User: The target is the DUF3077 domain-containing protein from Pseudomonas resinovorans NBRC 106553.

Target sequence: MHHPPFIPAHHPATLRPLPYPAQPHGDVLFLNPHASAANLFDTAQQRMAALGDLLHCLENSSSHSLLPEETARVAAALGLLLAEARVLFEAAYERAREEAQANDCHRP

Starting antibody Fv, with heavy (HC) and light (LC) chains each numbered sequentially: VH: QVQLQQSGAELVKPGASVKLSCKASGYTFDLKFMQWVKQRPGQGLEWIGEINPYSGNTNYNQKFKGKATLTVDTSSSTAYMQLSSLTSEDSAVYYCANISLSYAYWGQGTTLTVSS VL: DVVMTQTPLSLPVSLGDQASISCRSSQSFYDLFPVDPLHWYLQKPGQSPKLLIYKATNRDSGVPDRFSGSGSGTDFTLKISRVEAEDLGVYFCSQLGLTSLTFGGGTKLEIK

The predicted pose of the binder on its target:
Amino acid sequence: MHHPPFIPAHHPATLRPLPYPAQPHGDVLFLNPHASAANLFDTAQQRMAALGDLLHCLENSSSHSLLPEETARVAAALGLLLAEARVLFEAAYERAREEAQANDCHRP
Amino acid sequence: QVQLQQSGAELVKPGASVKLSCKASGYTFDLKFMQWVKQRPGQGLEWIGEINPYSGNTNYNQKFKGKATLTVDTSSSTAYMQLSSLTSEDSAVYYCANISLSYAYWGQGTTLTVSS
Amino acid sequence: DVVMTQTPLSLPVSLGDQASISCRSSQSFYDLFPVDPLHWYLQKPGQSPKLLIYKATNRDSGVPDRFSGSGSGTDFTLKISRVEAEDLGVYFCSQLGLTSLTFGGGTKLEIK
């Protein structure tokens, strides 16, 4: 692990690991502390859209049944999308609280 | 573990000012908002305001604008609340707290008595 | 400006009873962010408030499973399945807004 000389804010020690879902292999995934509330929100919505698309596909499958192991794999994938979307929405909320303070003196 | 240690009880006269302190330990001070809360004897909890230690920016309950001033000293990991023009209505226990989406840590409270 | 309405103000119970406490908020944050920033606390006499439930439904570490939170949007409920003596005290809810924090008026849980 190393950090570029002129991007010190992206050093791994300054990043926050995702608090959820649980990371069974240690802290591999991190939140960018400089991401805007809007970017975090849009990223969360992307996960929700993917989740919705997969559920729609499953709902419209009239001729298929899943094997037990396929069901478990699909459920795990849906669970990951949901968990990441939740984490990102919460991060967006916390970031929005910070951004609202920064904008107080500019409100009409 | 997060600890918020508040300054000791205060007995002051009406019209004076007081500055209460809240020293934080067990976390990086800049990463958590500091909340201040008032509780009169036998009464509920009343939010005074909050400060972001990273930026110094504050939000106040409108009721406490002009009464309370929130500041921080990041070098000592300490938050402060100054209360001005004290009256008997300001006699209460005052708490500092870190409150966010996934946690709430409370100081032990500081009792302020305003008496002539 | 958020208003939190907490009911009842006093809740007399016998030990072992189920208890239910309600908080209603004048503002929902769920439609803008799918997050319910609502917390429940217990304050015992002479003590600071202690967090029980965060984000409406999540028990804080060490909180017994007889405590459960439910609800979303504007209507929230705290339930205690079997009240024990250590559960007596005043319960508060709070909602963490973007620029504010609002507490409910409190519910005193006491032996009848």

Model: Every structure and binding effect described here is computed, not measured.

User: What does LC Phe33Leu do to the starting design?

Model: Predicted affinity falls sharply. In the start, our reference, this CDR-L1 ring lies against target Phe41, Ala92, Tyr93 and Ala96. With leucine, the binder cannot be placed reliably. Leucine is still hydrophobic, but it may be too small to cover this partly aromatic patch.

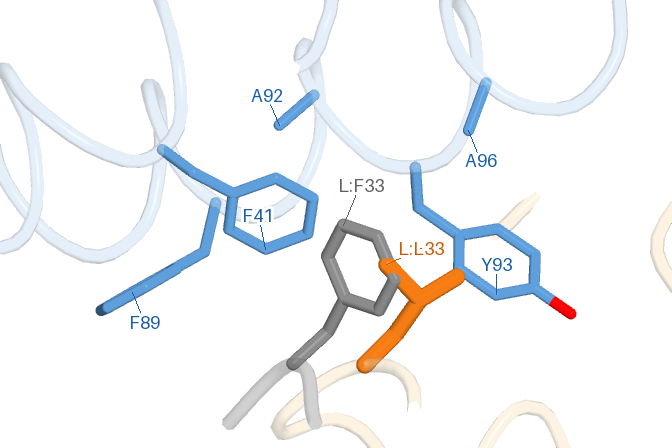
LC Phe33Leu near target Phe41, Phe89, Ala92, Tyr93 and Ala96, with the old side chain gray, the new one orange and target residues blue. The close-ups each come from a single predicted structure, whose polar contacts are dashed; the text goes by what most predictions agree on, which may be fewer bonds.

User: What about HC Leu101Ile?

Model: It is inferior by the score. This CDR-H3 leucine rests on target Glu90, Tyr93 and Glu94, and the variant has no dependable pose. Isoleucine is the same size but branches nearer the backbone, so shape probably matters here.

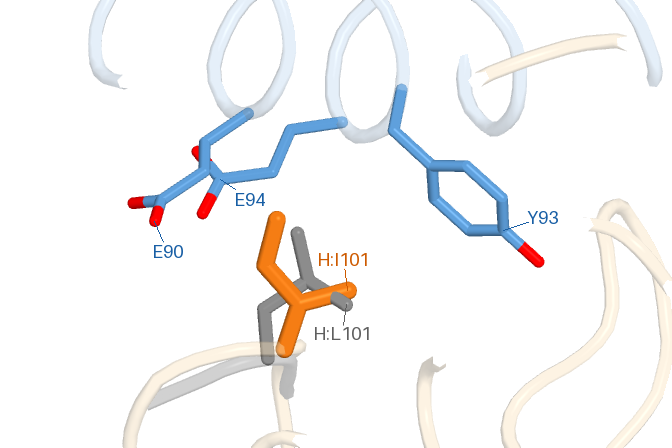
HC Leu101Ile beside target Glu90, Tyr93 and Glu94.

User: And LC Leu98Arg?

Model: That is a large predicted loss. The leucine, in CDR-L3, sits against target Tyr93, Ala96 and Arg97. The variant's placement is uncertain, but arginine would plausibly bring positive charge to a nonpolar contact beside the target's own arginine.

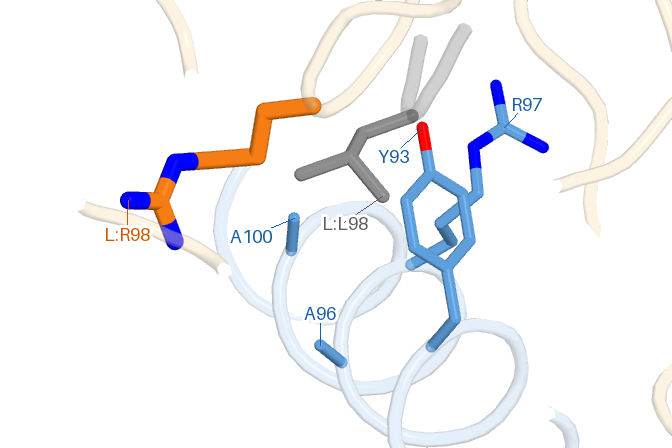
LC Leu98Arg with target Tyr93, Ala96, Arg97 and Ala100.

User: How do LC Phe29Leu and LC Phe33Tyr fare together?

Model: Predicted affinity is lower. LC Tyr33 keeps the phenylalanine's partners, but LC Leu29 gives up the old ring's contact with target Tyr93. HC Leu101 loses target Glu94, LC Val35 loses target Phe89, and HC Asn57 drops its backbone hydrogen bond to target Gln101. LC Lys55 also nears the like-charged target Arg86.

New contacts, from HC Asn52 to target Glu98 and HC Tyr54 to target Thr14, apparently do not compensate. Neither substitution can be blamed alone.

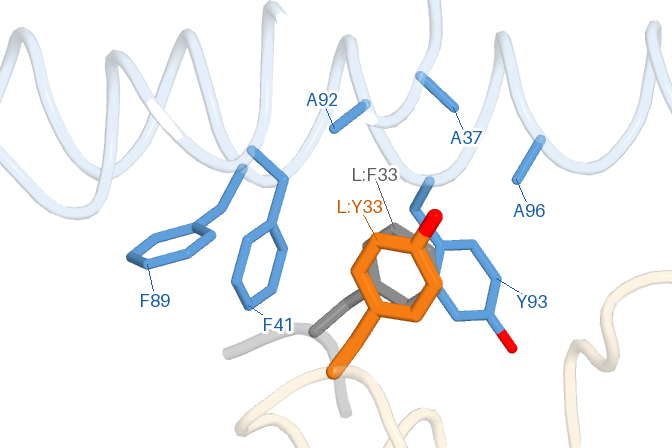
LC Phe33Tyr among target Ala37, Phe41, Phe89, Ala92, Tyr93 and Ala96.

User: What happens with LC Leu98Asn?

Model: It is expected to hurt badly. Leucine's packing against target Tyr93, Ala96 and Arg97 gives way to an unresolved pose. Asparagine is neutral and similar in size, which suggests that polarity is unwelcome here even without a charge.

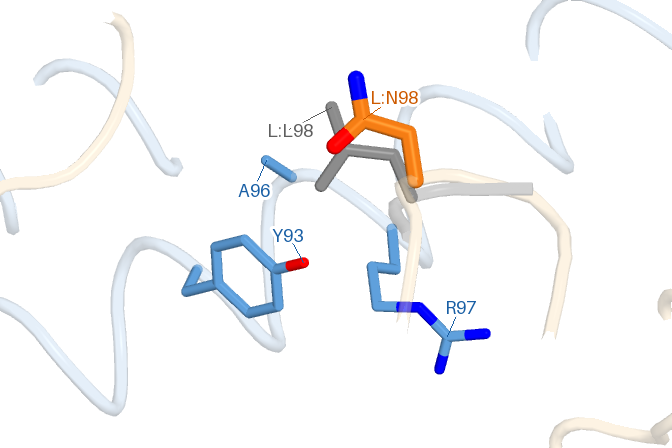
LC Leu98Asn next to target Tyr93, Ala96 and Arg97.

User: How does HC Leu101Lys compare?

Model: It is far inferior by the score, with no trustworthy binding geometry. Lysine might seem a match for target Glu90 and Glu94, but leucine probably uses their nonpolar stems and the target Tyr93 ring as a packing surface, where a charged group could be costly to bury.

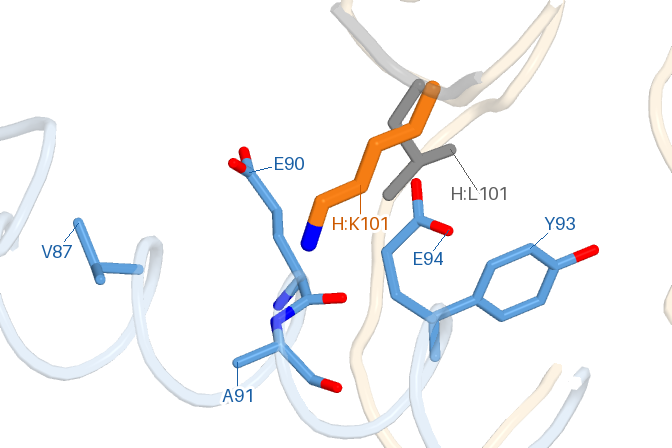
HC Leu101Lys, laid onto the earlier design's pose, with target Val87, Glu90, Ala91, Tyr93 and Glu94.

User: What about HC Phe33Tyr with LC Gly97Asp?

Model: Predicted affinity drops steeply. In the reference, HC Phe33 in CDR-H1 lies along target Arg97, Glu98 and Gln101, and the LC Gly97 backbone hydrogen-bonds to target Arg97. The variant finds no convincing arrangement. The added hydroxyl or the aspartate could crowd this spot, but their effects are not separated.

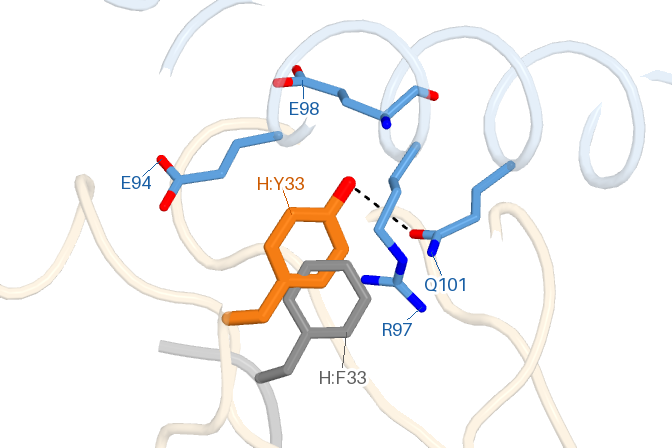
HC Phe33Tyr alongside target Glu94, Arg97, Glu98 and Gln101.

User: And HC Leu101Ala with LC Phe29Leu?

Model: The pair gives a large predicted loss and no reliable pose. Both original side chains touch target Tyr93, and HC Leu101 also meets target Glu90 and Glu94. Shrinking both probably removes too much packing around the tyrosine.

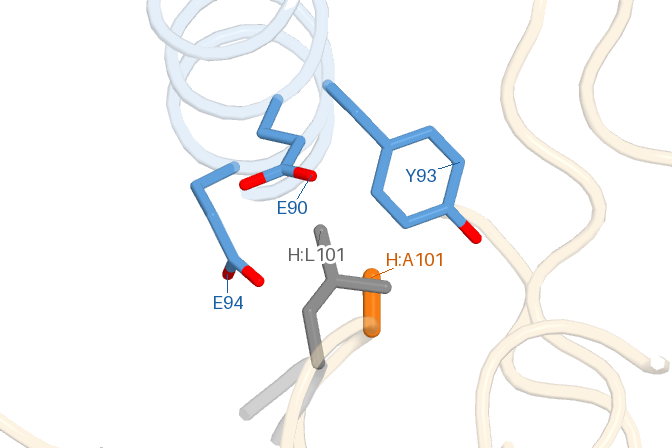
HC Leu101Ala near target Glu90, Tyr93 and Glu94.

User: What comes of HC Ser100Gly plus LC Leu96Gln?

Model: Predicted affinity is much lower. HC Ser100 hydrogen-bonds to target Glu94, while LC Leu96 leans on target Arg97 and makes a backbone hydrogen bond to target Tyr93. The variant's position is unclear. Glycine removes the hydroxyl and glutamine makes a nonpolar contact polar, so either could contribute.

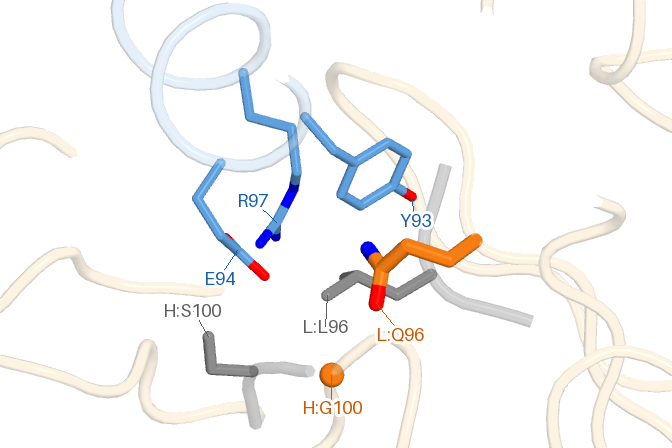
LC Leu96Gln and HC Ser100Gly with target Tyr93, Glu94 and Arg97.

User: What do HC Tyr54Arg and LC Pro34Phe do?

Model: Predicted affinity rises, and this variant becomes the reference. In CDR-L1, proline touches only target Phe89, whereas phenylalanine also reaches target Phe41. LC Phe33 in turn lets go of target Phe41 and Ala92, and HC Asn57 loses its hydrogen bond to target Gln101.

HC position 54, in CDR-H2, has no lasting target contact with either residue. The new aromatic packing is thus the likelier explanation, although it is not isolated.

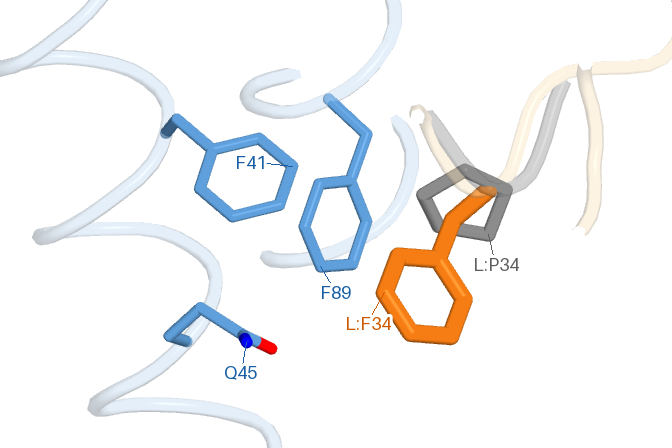
LC Pro34Phe by target Phe41, Gln45 and Phe89.

User: From there, what about HC Ser100Gly with LC Phe34Asn?

Model: This variant is far inferior by the score. Asparagine only grazes target Gln45 and Phe89, where the ring packed against target Phe41 and Phe89. HC position 100 only brushes target Glu94 before and after. Packing also disappears between HC Leu101 and target Glu94, LC Phe29 and target Tyr93, and LC Val35 and target Phe89.

LC Phe33 regains target Phe41, and HC Asn57 and HC Ser102 gain hydrogen bonds, seemingly too little in exchange. The result fits a need for nonpolar bulk at LC position 34, though the glycine may share responsibility.

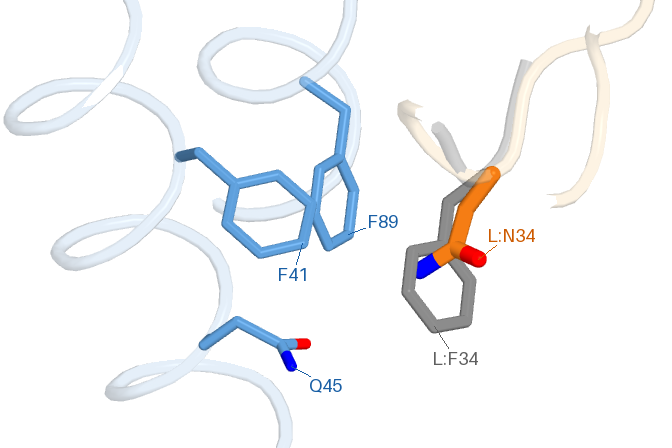
LC Phe34Asn facing target Phe41, Gln45 and Phe89.

User: What does HC Phe29Glu do?

Model: It brings a predicted gain and is carried into the reference. The CDR-H1 phenylalanine has no stable target contact, and glutamate only skims target His3 and Arg16. However, the pose shifts and the target's N-terminal loop joins in: HC Ala24 and HC Leu31 pack against target Pro5, and HC Asp30 against target Ile7.

The glutamate's own contacts explain little. Phenylalanine here usually points into the antibody domain, so replacing it may open room for the target loop.

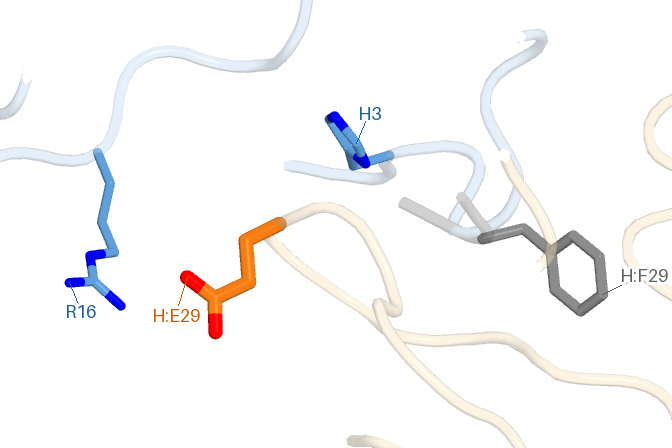
HC Phe29Glu, with the old binder laid onto the new pose, near target His3 and Arg16.

User: How about HC Thr58Ile with LC Leu98Val?

Model: Predicted affinity is about the same, so the reference stays. LC Val98 keeps target Tyr93 and Arg97, loses target Ala96 and adds a backbone hydrogen bond to target Tyr93. HC Ile58 loses only threonine's faint touch on target Gln101. A smaller aliphatic residue seems tolerable at LC position 98, at least in this pairing.

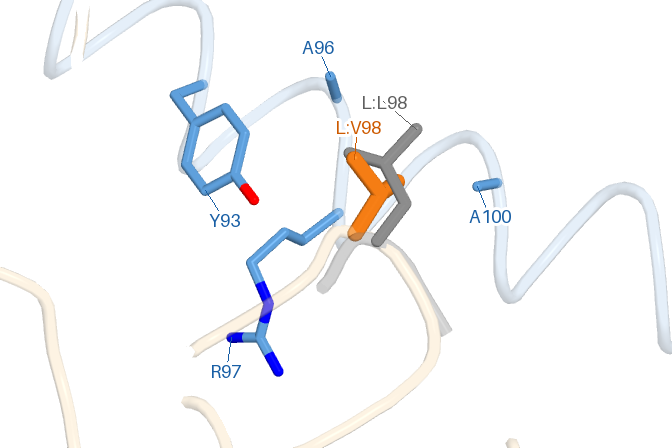
LC Leu98Val with target Tyr93, Ala96, Arg97 and Ala100.

User: And LC Leu32Gln?

Model: The score is essentially unchanged, and the reference keeps leucine. Either side chain makes only glancing contact with target Phe41, so this CDR-L1 position probably lies too near the edge for polarity to matter much.

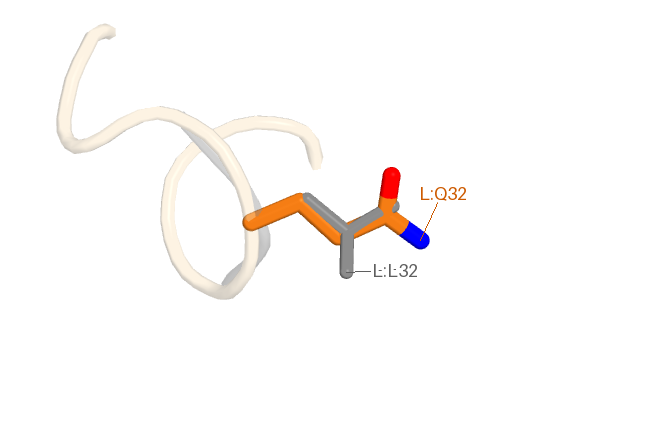
LC Leu32Gln, with no target residue close enough to be drawn.

User: What is the effect of HC Tyr27Asn with HC Leu101Arg?

Model: Together they are expected to hurt greatly. In the reference, HC Tyr27 packs against target Pro5 and shares a backbone hydrogen bond with target His3, while HC Leu101 still meets target Glu90, Tyr93 and Glu94. The variant has no well-defined pose. Arginine may clash with that packing role as lysine seems to, but the missing tyrosine ring could matter too.

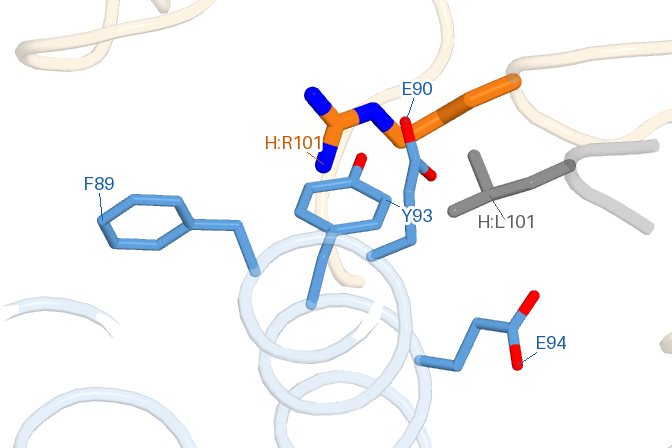
HC Leu101Arg beside target Phe89, Glu90, Tyr93 and Glu94.

User: What about HC Pro53Glu with LC Leu98Tyr?

Model: Predicted affinity falls a long way. HC Pro53 in CDR-H2 packs against target Phe6, and glutamate loses that contact. LC Tyr98 keeps target Tyr93 and Ala96 but not Arg97. The pose shifts, and although LC Phe33 recovers target Phe41 and Ala92, HC Ala24, Asp30 and Leu31 release target Pro5 and Ile7. Charge beside target Phe6 may dislodge the loop, or the bulkier tyrosine may tilt the binder.

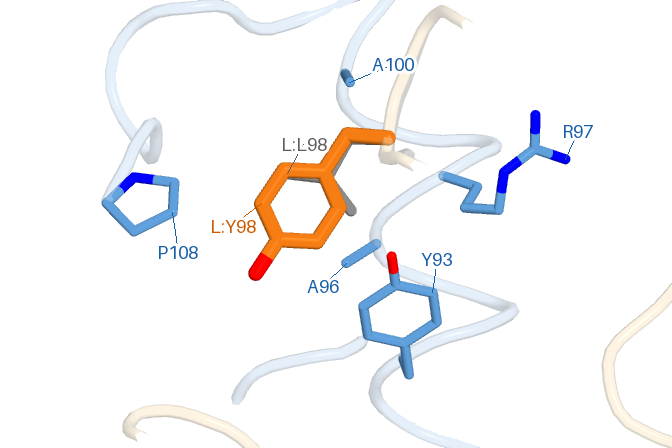
LC Leu98Tyr with target Tyr93, Ala96, Arg97, Ala100 and Pro108.

User: Which design comes out best overall?

Model: The one carrying HC Phe29Glu, HC Tyr54Arg and LC Pro34Phe. It is far superior to the start by the score, with moderate confidence in its predicted interface.

Its sequence is: VH: QVQLQQSGAELVKPGASVKLSCKASGYTEDLKFMQWVKQRPGQGLEWIGEINPRSGNTNYNQKFKGKATLTVDTSSSTAYMQLSSLTSEDSAVYYCANISLSYAYWGQGTTLTVSS VL: DVVMTQTPLSLPVSLGDQASISCRSSQSFYDLFFVDPLHWYLQKPGQSPKLLIYKATNRDSGVPDRFSGSGSGTDFTLKISRVEAEDLGVYFCSQLGLTSLTFGGGTKLEIK

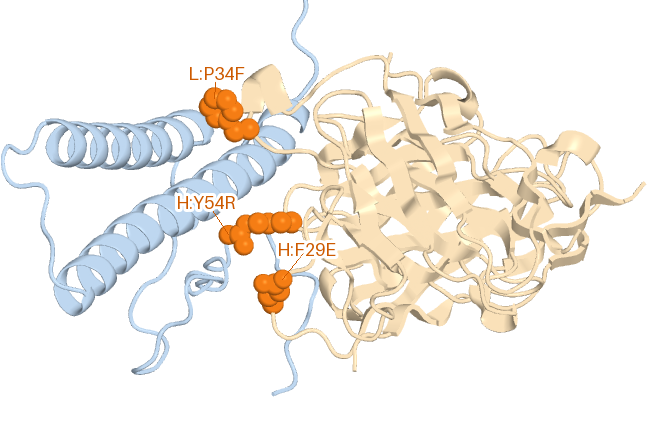
The whole final complex, with the target pale blue, the binder pale orange and side chains that differ from the start as orange spheres.

User: What does this target want from a binder?

Model: The predictions favor close nonpolar packing along the target helix from Phe89 to Gln101, especially around Tyr93. That means leucine at HC 101, leucine or perhaps valine at LC 98, and phenylalanine at LC 33. Phenylalanine at LC 34 appears to suit target Phe41 and Phe89. HC Phe33, LC Phe29, LC Leu96 and LC Gly97 look worth keeping, though they change only in pairs.

Polar contacts surround this core. Salt bridges join HC Glu50 to target Arg97 and LC Lys55 to target Glu90, both untested, and HC Ser100 hydrogen-bonds to target Glu94.

The predictions also favor engaging the target's N-terminal loop, as seen with HC Glu29. HC Tyr27 and Leu31 hold target Pro5, while HC Met34, Pro53 and nearby framework residues surround target Phe6. In this pose HC Arg54 hydrogen-bonds to the backbone of target Ala9 and His11.

They disfavor charged or polar side chains at HC 101 and LC 98, even when a complementary target charge is nearby, along with isoleucine at HC 101 and leucine in place of the ring at LC 33.